The target is a LexA repressor DNA-binding domain-containing protein from Clostridiaceae.

Target sequence: MLTANQEKVLNSIKFYYRMFGDSPSIRDIGELCNIRSTNTVHKHLQILKQKGYISIENSKARAIRLLA

Starting antibody Fv, with heavy (H:) and light (L:) chains each numbered sequentially: VH: QVQLQESGPGLVKPSETLSLTCTVSGGSVSDEGYDSGWIRQPPGKGLEWIGSIDESGSTYYNPSLKSRVTISVDTSKNQFSLKMNSMTAADTAVYYCARINSIYSLITGRIDIAVFDYWGQGTLVTVSS VL: QSALTQPPSVSGAPGQRVAISCTGSSANIGDGNNVHWYQQLPRTAPKLLIYGNSLRYSGVPDRFSGSQSGTSASLVITGLQPEDEADYFCQSYDDSLNALVFGTGTKVTVL

The two are predicted to dock like this:
């Protein structure tokens, strides 16, 4: 269902929530996943949103939420 | 908030089995995504991961120690334990328990992230006749 | 197993910059595995300092920074303080050993 890179992005979000109880930023995800391009992180987040793994709140920093 | 405390004998005879227990408070050994692990440090030397147990009861061992090590969990006591057989003087070390924030890839079977976020204070185990 | 190698010691005067290398291989850091750093003050347990190559753990001063490139990682301390005198360990995962691995450790001495 997910590619390995898409899964890695999802897992970095889960990890960050476990550590801090809050959303990672785009740059936090990039560091955890070794993804230099913020555009690439955005693409993965849109796919995860489309597939129902996360939601993203408009107009807010740290806006990623894990869906059950 | 999460606290870990090692307990067990500080002296073990050569060839005998070490048995240590870690008591967890402020958190649960069953919390999803957290592994319970053991690390040791010989006096004046570096850190060596011994092994871990995840919330499902699966164990992961350092290949260099795997033949001698058993890690188990007792969820009713919120404890996990280490047994290490055939102790020698080379096994004299401070033994730490720790909580590990771990995420495995279901696709590749590899660890995506693993970090030791809480450590016990450590207990010295001396192997001497 | 020393899959990750660090210099045994580095030193600096208060206010100076020191850097600690963590040299790995294609089986660990070079396979895209994160590097984490721990500080161990004398006669205490290690504590998490840097995670995810460069991200500071809660309460860690910004004079500590981490980076990763290729098969190696680095921890840099700027504005060195007496309380930074400690042992520092990198940590990662080695895919060929299928094991969590710590670096050999570096003692930082403040002159």
């Amino acid at each position: 269902m997910l590619t390995a890179n898409q899964e890695k992005v999802l897992n970095s979000i889960k990890f960050y929530y476990r550590m801090f109880g809050d959303s990672p930023s785009i740059r936090d995800i990039g560091e955890l996943c070794n993804i230099r391009s913020t555009n690439t992180v955005h693409k993965h987040l849109q796919i995860l949103k489309q597939k129902g793994y996360i939601s993203i709140e408009n107009s807010k920093a740290r806006a990623i939420r894990l869906l059950a | 908030q999460v606290q870990l405390q090692e307990s067990g004998p500080g002296l073990v005879k050569p060839s005998e089995t070490l048995s240590l227990t870690c008591t967890v408070s402020g958190g649960s050994v069953s919390d999803e995504g957290y592994d319970s692990g053991w690390i040791r440090q010989p006096p004046g030397k570096g850190l060596e991961w011994i092994g871990s147990i995840d919330e499902s009861g699966s164990t992961y061992y350092n290949p260099s120690l795997k033949s001698r090590v058993t890690i188990s969990v007792d969820t009713s006591k919120n404890q996990f334990s280490l047994k290490m057989n055939s102790m020698t003087a080379a096994d004299t070390a401070v033994y730490y328990c720790a909580r590990i924030n771990s995420i495995y890839s279901l696709i590749t079977g590899r660890i995506d992230i693993a970090v030791f976020d809480y450590w016990g204070q450590g207990t010295l185990v001396t192997v001497s006749s | 197993q020393s899959a990750l190698t660090q210099p045994p010691s580095v030193s600096g005067a208060p206010g100076q910059r020191v850097a600690i290398s963590c040299t790995g291989s294609s089986a660990n850091i070079g396979d895209g595995n994160n590097v984490h750093w721990y500080q161990q003050l004398p006669r205490t347990a290690p504590k998490l300092l840097i995670y995810g190559n460069s991200l500071r753990y809660s309460g860690v001063p910004d004079r500590f920074s981490g980076s990763q490139s290729g098969t190696s990682a680095s921890l840099v301390i700027t504005g060195l303080q007496p309380e930074d005198e400690a042992d520092y360990f990198c940590q990662s995962y080695d895919d060929s050993l299928n094991a969590l691995v710590f670096g050999t450790g570096t003692k930082v001495t403040v002159l």

Every structure and binding outcome here is a computational prediction, and none comes from an experiment.

Problem: In CDR-L2, L:Gly52 only grazes the target's Glu31 and Leu32. What happens on changing L:Gly52 to Phe?

Solution: The mutant comes out behind the starting design, which remains the reference, or best design so far. The ring reaches target Phe15 and Leu32, but H:Asn101 and H:Ile103 stop resting against target Arg18. The added bulk may shift the heavy chain's fit.

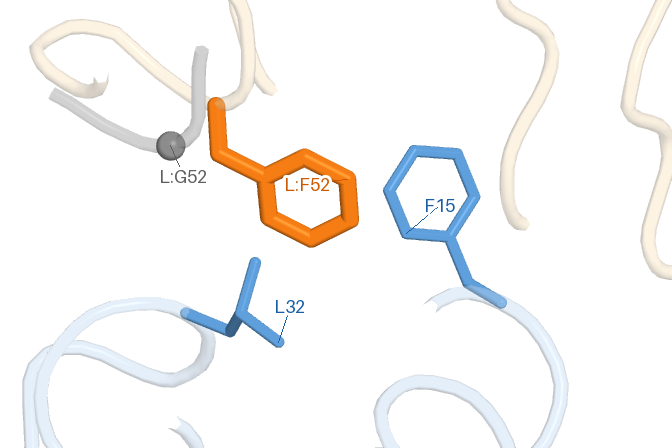
L:Gly52 to Phe near target Phe15 and Leu32, with old side chains gray, new ones orange and target residues blue. The close-ups each come from a single predicted structure, whose polar contacts are dashed; the text follows the consensus of the predictions, so the two can differ.

Problem: L:Leu55, in the same loop, lies against target Glu31 and Leu32. How does L:Leu55 to Arg fare?

Solution: It is a predicted loss. Arginine forms salt bridges with target Asp28 and Glu31 but gives up Leu32. Exposed charge pairs compete with water and may not repay the lost hydrophobic contact.

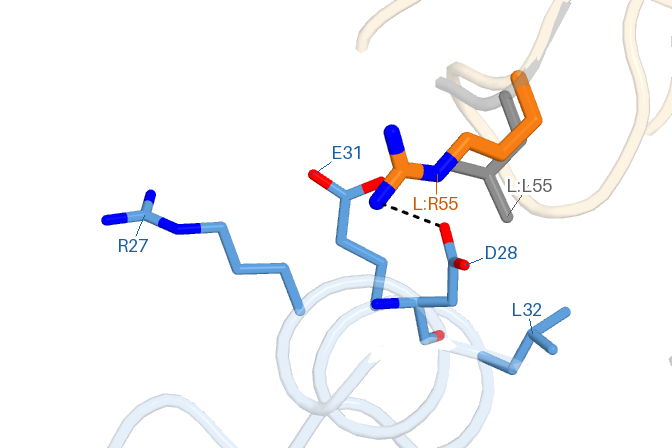
L:Leu55 to Arg, with target Arg27, Asp28, Glu31 and Leu32.

Problem: H:Asn101 in CDR-H3 sits against target Phe15 and Arg18. What does H:Asn101 to Phe do?

Solution: It falls far behind in the prediction. The mutant has no reliably modelled binding pose, so its contacts are unknown. The ring may be too large for this spot.

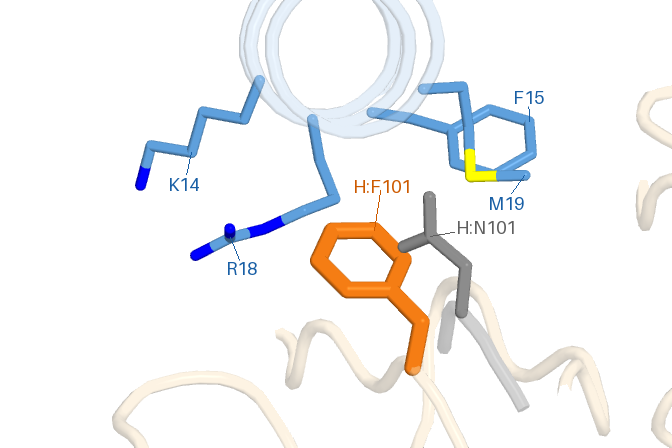
H:Asn101 to Phe, with target Lys14, Phe15, Arg18 and Met19.

Problem: L:Tyr57 in CDR-L2 covers target Met19 and Phe20. What follows from L:Tyr57 to Leu?

Solution: The substitution is computed to be unfavorable. Leucine only brushes Met19 and loses Phe20, suggesting that this hydrophobic patch needs the ring's reach and flat face.

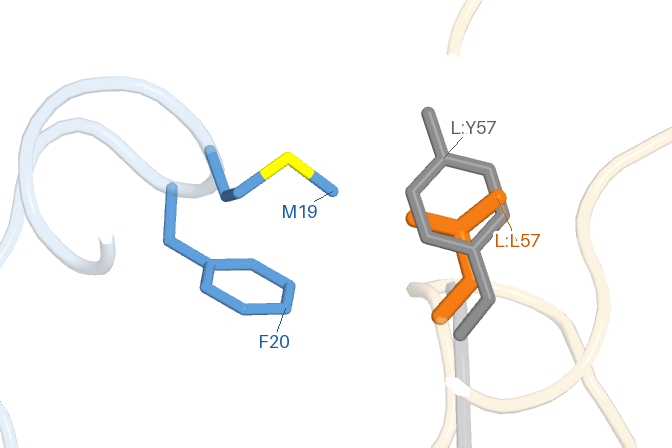
L:Tyr57 to Leu, with target Met19 and Phe20.

Problem: H:Val115 in CDR-H3 nestles against target Phe15 and Met19. How about H:Val115 to Asp?

Solution: The predicted loss is large, and no trustworthy pose emerges. A carboxylate here would probably shed water against nonpolar side chains that offer little in return.

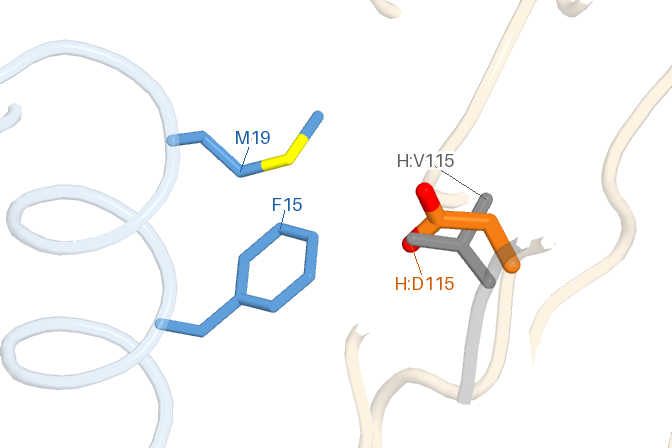
H:Val115 to Asp, laid onto the earlier design's pose, with target Phe15 and Met19.

Problem: L:Asn34 in CDR-L1 hydrogen bonds to the backbone of target Leu32. What is the effect of L:Asn34 to Leu?

Solution: This mutant comes out ahead in the prediction and becomes the reference. The new leucine leans on Leu32, and H:Asn101 gains a hydrogen bond to target Arg18. Covering a greasy residue seems worth more here than the original hydrogen bond.

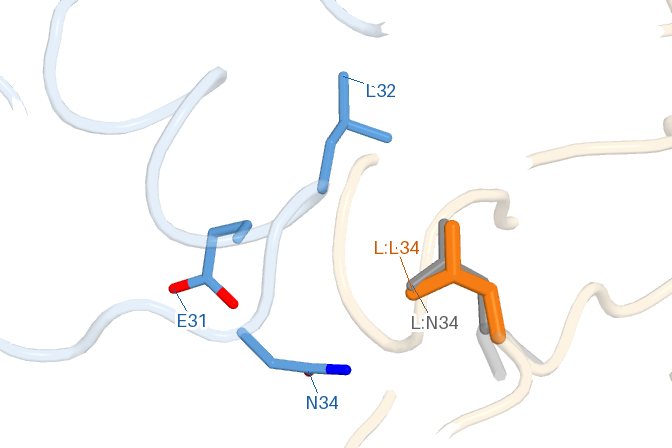
L:Asn34 to Leu, with target Glu31, Leu32 and Asn34.

Problem: L:Ser54 in CDR-L2 hydrogen bonds to target Glu31. Where does L:Ser54 to Ile lead?

Solution: It leads to a large predicted loss. Isoleucine touches Glu31 but cannot hydrogen bond to its carboxylate, and H:Tyr34 and H:Asn101 lose bonds to the target's backbone. The acid likely needs a polar partner.

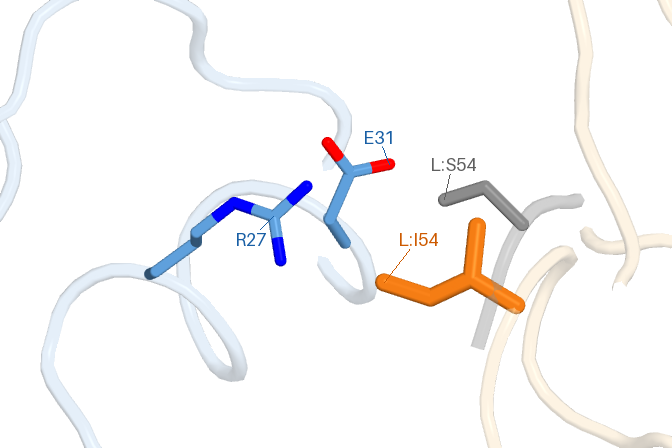
L:Ser54 to Ile, with target Arg27 and Glu31.

Problem: H:Arg110 in CDR-H3 has no lasting contact with the target. What comes of H:Arg110 to Gly?

Solution: The change is computed to be strongly unfavorable. Glycine makes no steady contact either, and the small shifts elsewhere do not explain the result. It may make the long loop too flexible.

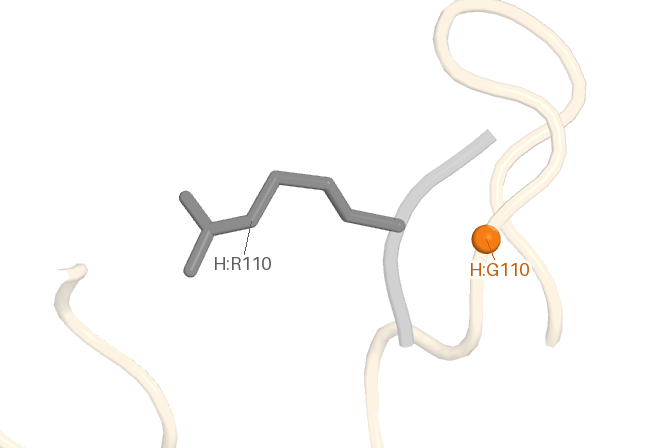
H:Arg110 to Gly, with no target residue close enough to be drawn.

Problem: H:Asp117, late in CDR-H3, just skims target Met19. How does H:Asp117 to Ile compare?

Solution: A predicted gain makes this the new reference. Isoleucine settles against Met19, as does the framework residue L:Tyr51. The methionine probably prefers a hydrocarbon neighbor to a charge.

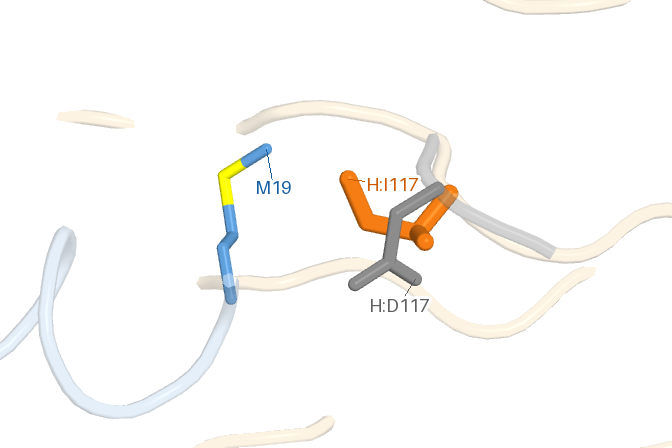
H:Asp117 to Ile, with target Met19.

Problem: In CDR-H3, the backbone of H:Ser102 hydrogen bonds to target Arg18, H:Ile103 touches target Asn11, Lys14, Phe15 and Arg18, and H:Ile117 meets target Met19. What if we combine H:Ser102 to Ile, H:Ile103 to Ala and H:Ile117 to Leu?

Solution: The combination comes out ahead in the prediction and is carried forward as the reference. H:Ile102 keeps the backbone bond, H:Leu117 keeps Met19, and H:Ala103 retains only Asn11. New hydrogen bonds link H:Gly33 and H:Asn101 to Arg18, and the H:Tyr104 backbone to Asn11. The loop may sit better against the helix, though no single substitution can take the credit.

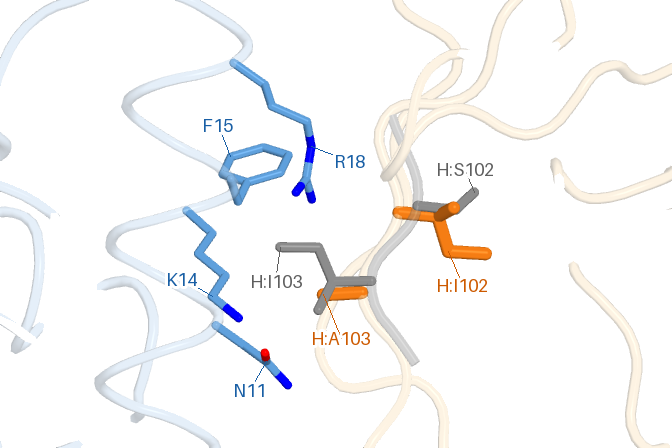
H:Ser102 to Ile and H:Ile103 to Ala, with target Asn11, Lys14, Phe15 and Arg18.

Problem: H:Asp112 in CDR-H3 hydrogen bonds to target Asn11 and touches Lys8, while lying near the like-charged Glu7. What does H:Asp112 to Ser bring?

Solution: The prediction is essentially level, and the reference stays. Serine only faintly contacts Lys8 and Asn11, so relief from repulsion may be cancelled by the lost interactions.

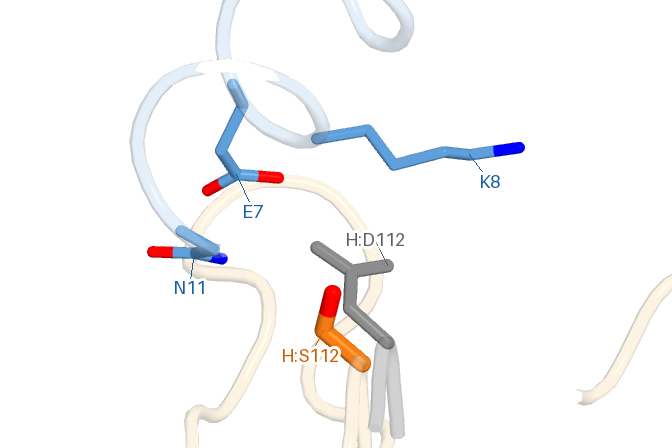
H:Asp112 to Ser, with target Glu7, Lys8 and Asn11.

Problem: H:Leu117 rests on target Met19, L:Asn53 in CDR-L2 grazes target Glu31 and Asn34, and L:Leu55 contacts target Glu31 and Leu32. How do H:Leu117 to Ile, L:Asn53 to Phe and L:Leu55 to Ile fare together?

Solution: They finish far behind in the prediction. Met19 stays covered, but L:Phe53 finds no firm contact and L:Ile55 holds only Leu32. L:Tyr57 leaves target Phe20, and L:Gly32 loses its backbone bond to target Asn34. The light chain seems to fit less well, but the blame cannot be apportioned from this mutant.

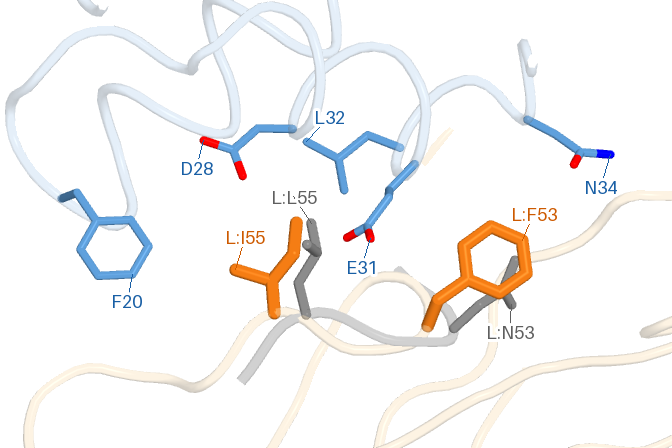
L:Asn53 to Phe and L:Leu55 to Ile, with target Phe20, Asp28, Glu31, Leu32 and Asn34.

Problem: H:Ile113 in CDR-H3 presses against target Phe15. What about H:Ile113 to Val?

Solution: The computed outcome is about even, so the reference is kept. Valine still reaches Phe15, suggesting that isoleucine's extra carbon contributes little.

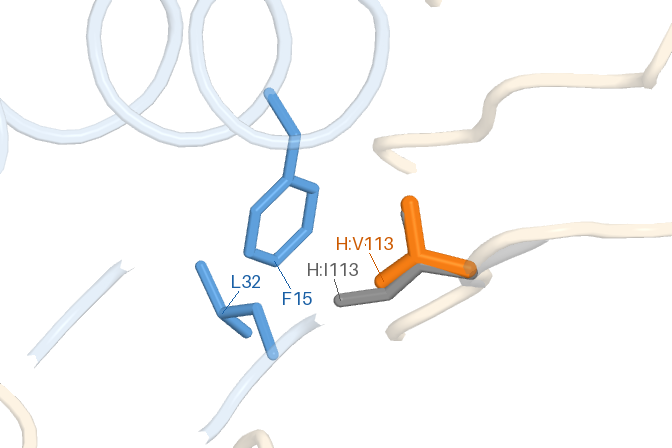
H:Ile113 to Val, with target Phe15 and Leu32.

Problem: L:Leu55 spans target Glu31 and Leu32. What does L:Leu55 to Ile do alone?

Solution: By itself it is computed to be unfavorable, though less so than the combination that included it. Isoleucine keeps Leu32 and trades Glu31 for Asp28, and L:Tyr57 again loses target Phe20. Neither arginine nor isoleucine covers both Glu31 and Leu32, so leucine's shape appears to matter.

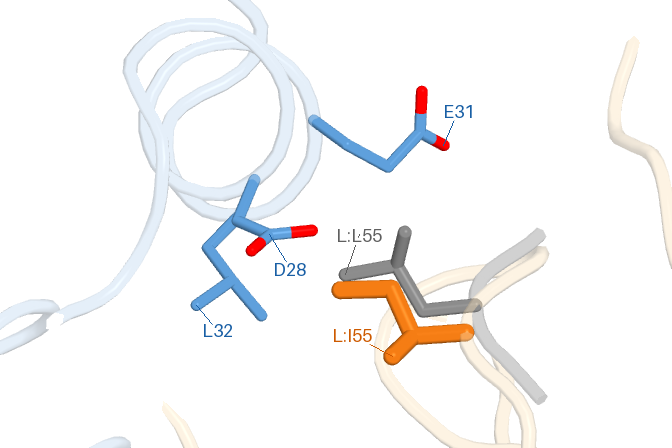
L:Leu55 to Ile, with target Asp28, Glu31 and Leu32.

Problem: H:Ala103 touches target Asn11, the backbone of H:Leu106 in CDR-H3 hydrogen bonds to target Glu7, and L:Asp31 in CDR-L1 has no steady contact. What results from H:Ala103 to Pro, H:Leu106 to Glu and L:Asp31 to Ala?

Solution: Together they give a large predicted loss. Proline adds contact with target Phe15, H:Glu106 keeps the backbone bond but puts a negative charge beside Glu7, and L:Ala31 stays out of contact. H:Gly33, H:Asn101 and H:Ile102 all lose hydrogen bonds to target Arg18. Repulsion and a stiffened loop are both plausible causes, and neither is isolated.

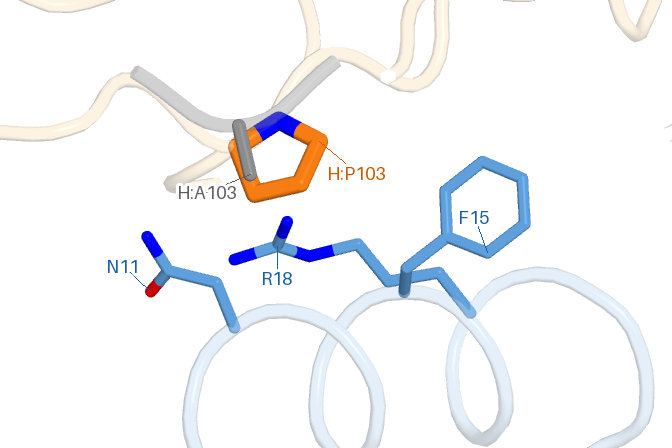
H:Ala103 to Pro, with target Asn11, Phe15 and Arg18.

Problem: In the current reference, H:Asn101 lies against target Phe15 and hydrogen bonds to its backbone and to Arg18. How does H:Asn101 to Phe behave in this setting?

Solution: Once more the mutant is far behind in the prediction. The ring contacts target Lys14, Phe15 and Arg18, but asparagine's hydrogen bonds vanish, as does the bond from H:Ile102 to Arg18. Both results suggest that this position suits a compact polar side chain.

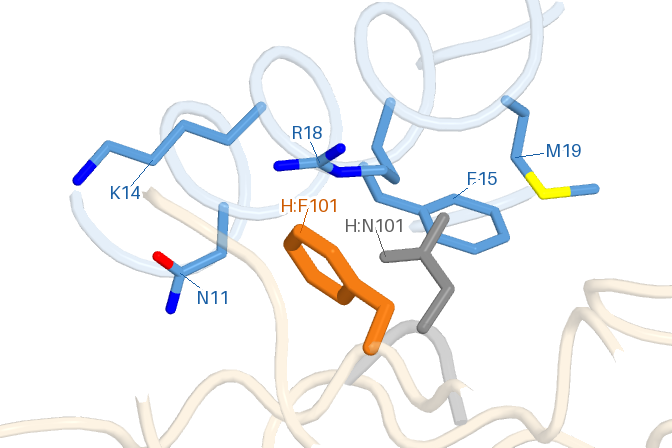
H:Asn101 to Phe, with target Asn11, Lys14, Phe15, Arg18 and Met19.

The best design overall carries L:Asn34 to Leu, H:Ser102 to Ile, H:Ile103 to Ala and H:Asp117 to Leu (by way of Ile). It comes out far ahead of the start in the prediction, with a confidently modelled interface.

Final sequence: VH: QVQLQESGPGLVKPSETLSLTCTVSGGSVSDEGYDSGWIRQPPGKGLEWIGSIDESGSTYYNPSLKSRVTISVDTSKNQFSLKMNSMTAADTAVYYCARINIAYSLITGRIDIAVFLYWGQGTLVTVSS VL: QSALTQPPSVSGAPGQRVAISCTGSSANIGDGNLVHWYQQLPRTAPKLLIYGNSLRYSGVPDRFSGSQSGTSASLVITGLQPEDEADYFCQSYDDSLNALVFGTGTKVTVL

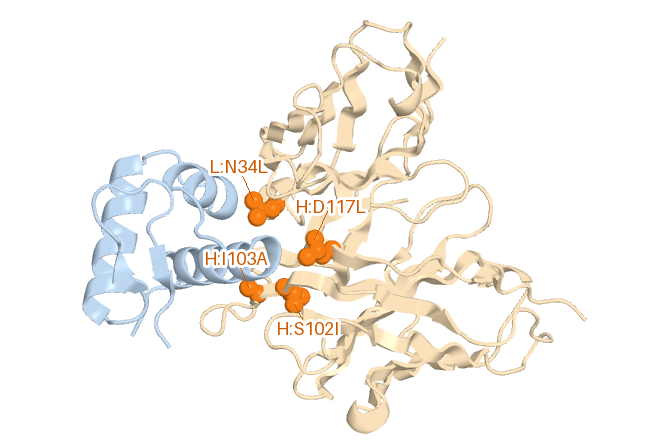
The whole final complex, with the target pale blue, the binder pale orange and side chains that differ from the start as orange spheres.

The predictions favor nonpolar cover over the target's Phe15, Met19, Phe20 and Leu32. That means valine at H:115, isoleucine or valine at H:113, an aliphatic residue at H:117, leucine at L:34 and L:55, and tyrosine at L:57, alongside the untested L:Tyr51.

Around that patch, they favor hydrogen bonds: a compact asparagine at H:101 for target Arg18 and the Phe15 backbone, and serine at L:54 for target Glu31. The best design also holds Arg18 through CDR-H1 and the H:102 backbone, and target Glu7 and Asn11 through CDR-H3.

They disfavor charge on the hydrophobic patch, even arginine at L:55 with its salt bridges, as well as phenylalanine at H:101 or L:52 and isoleucine in place of L:Ser54. They also favor keeping H:Arg110 over glycine, although it makes no steady contact with the target.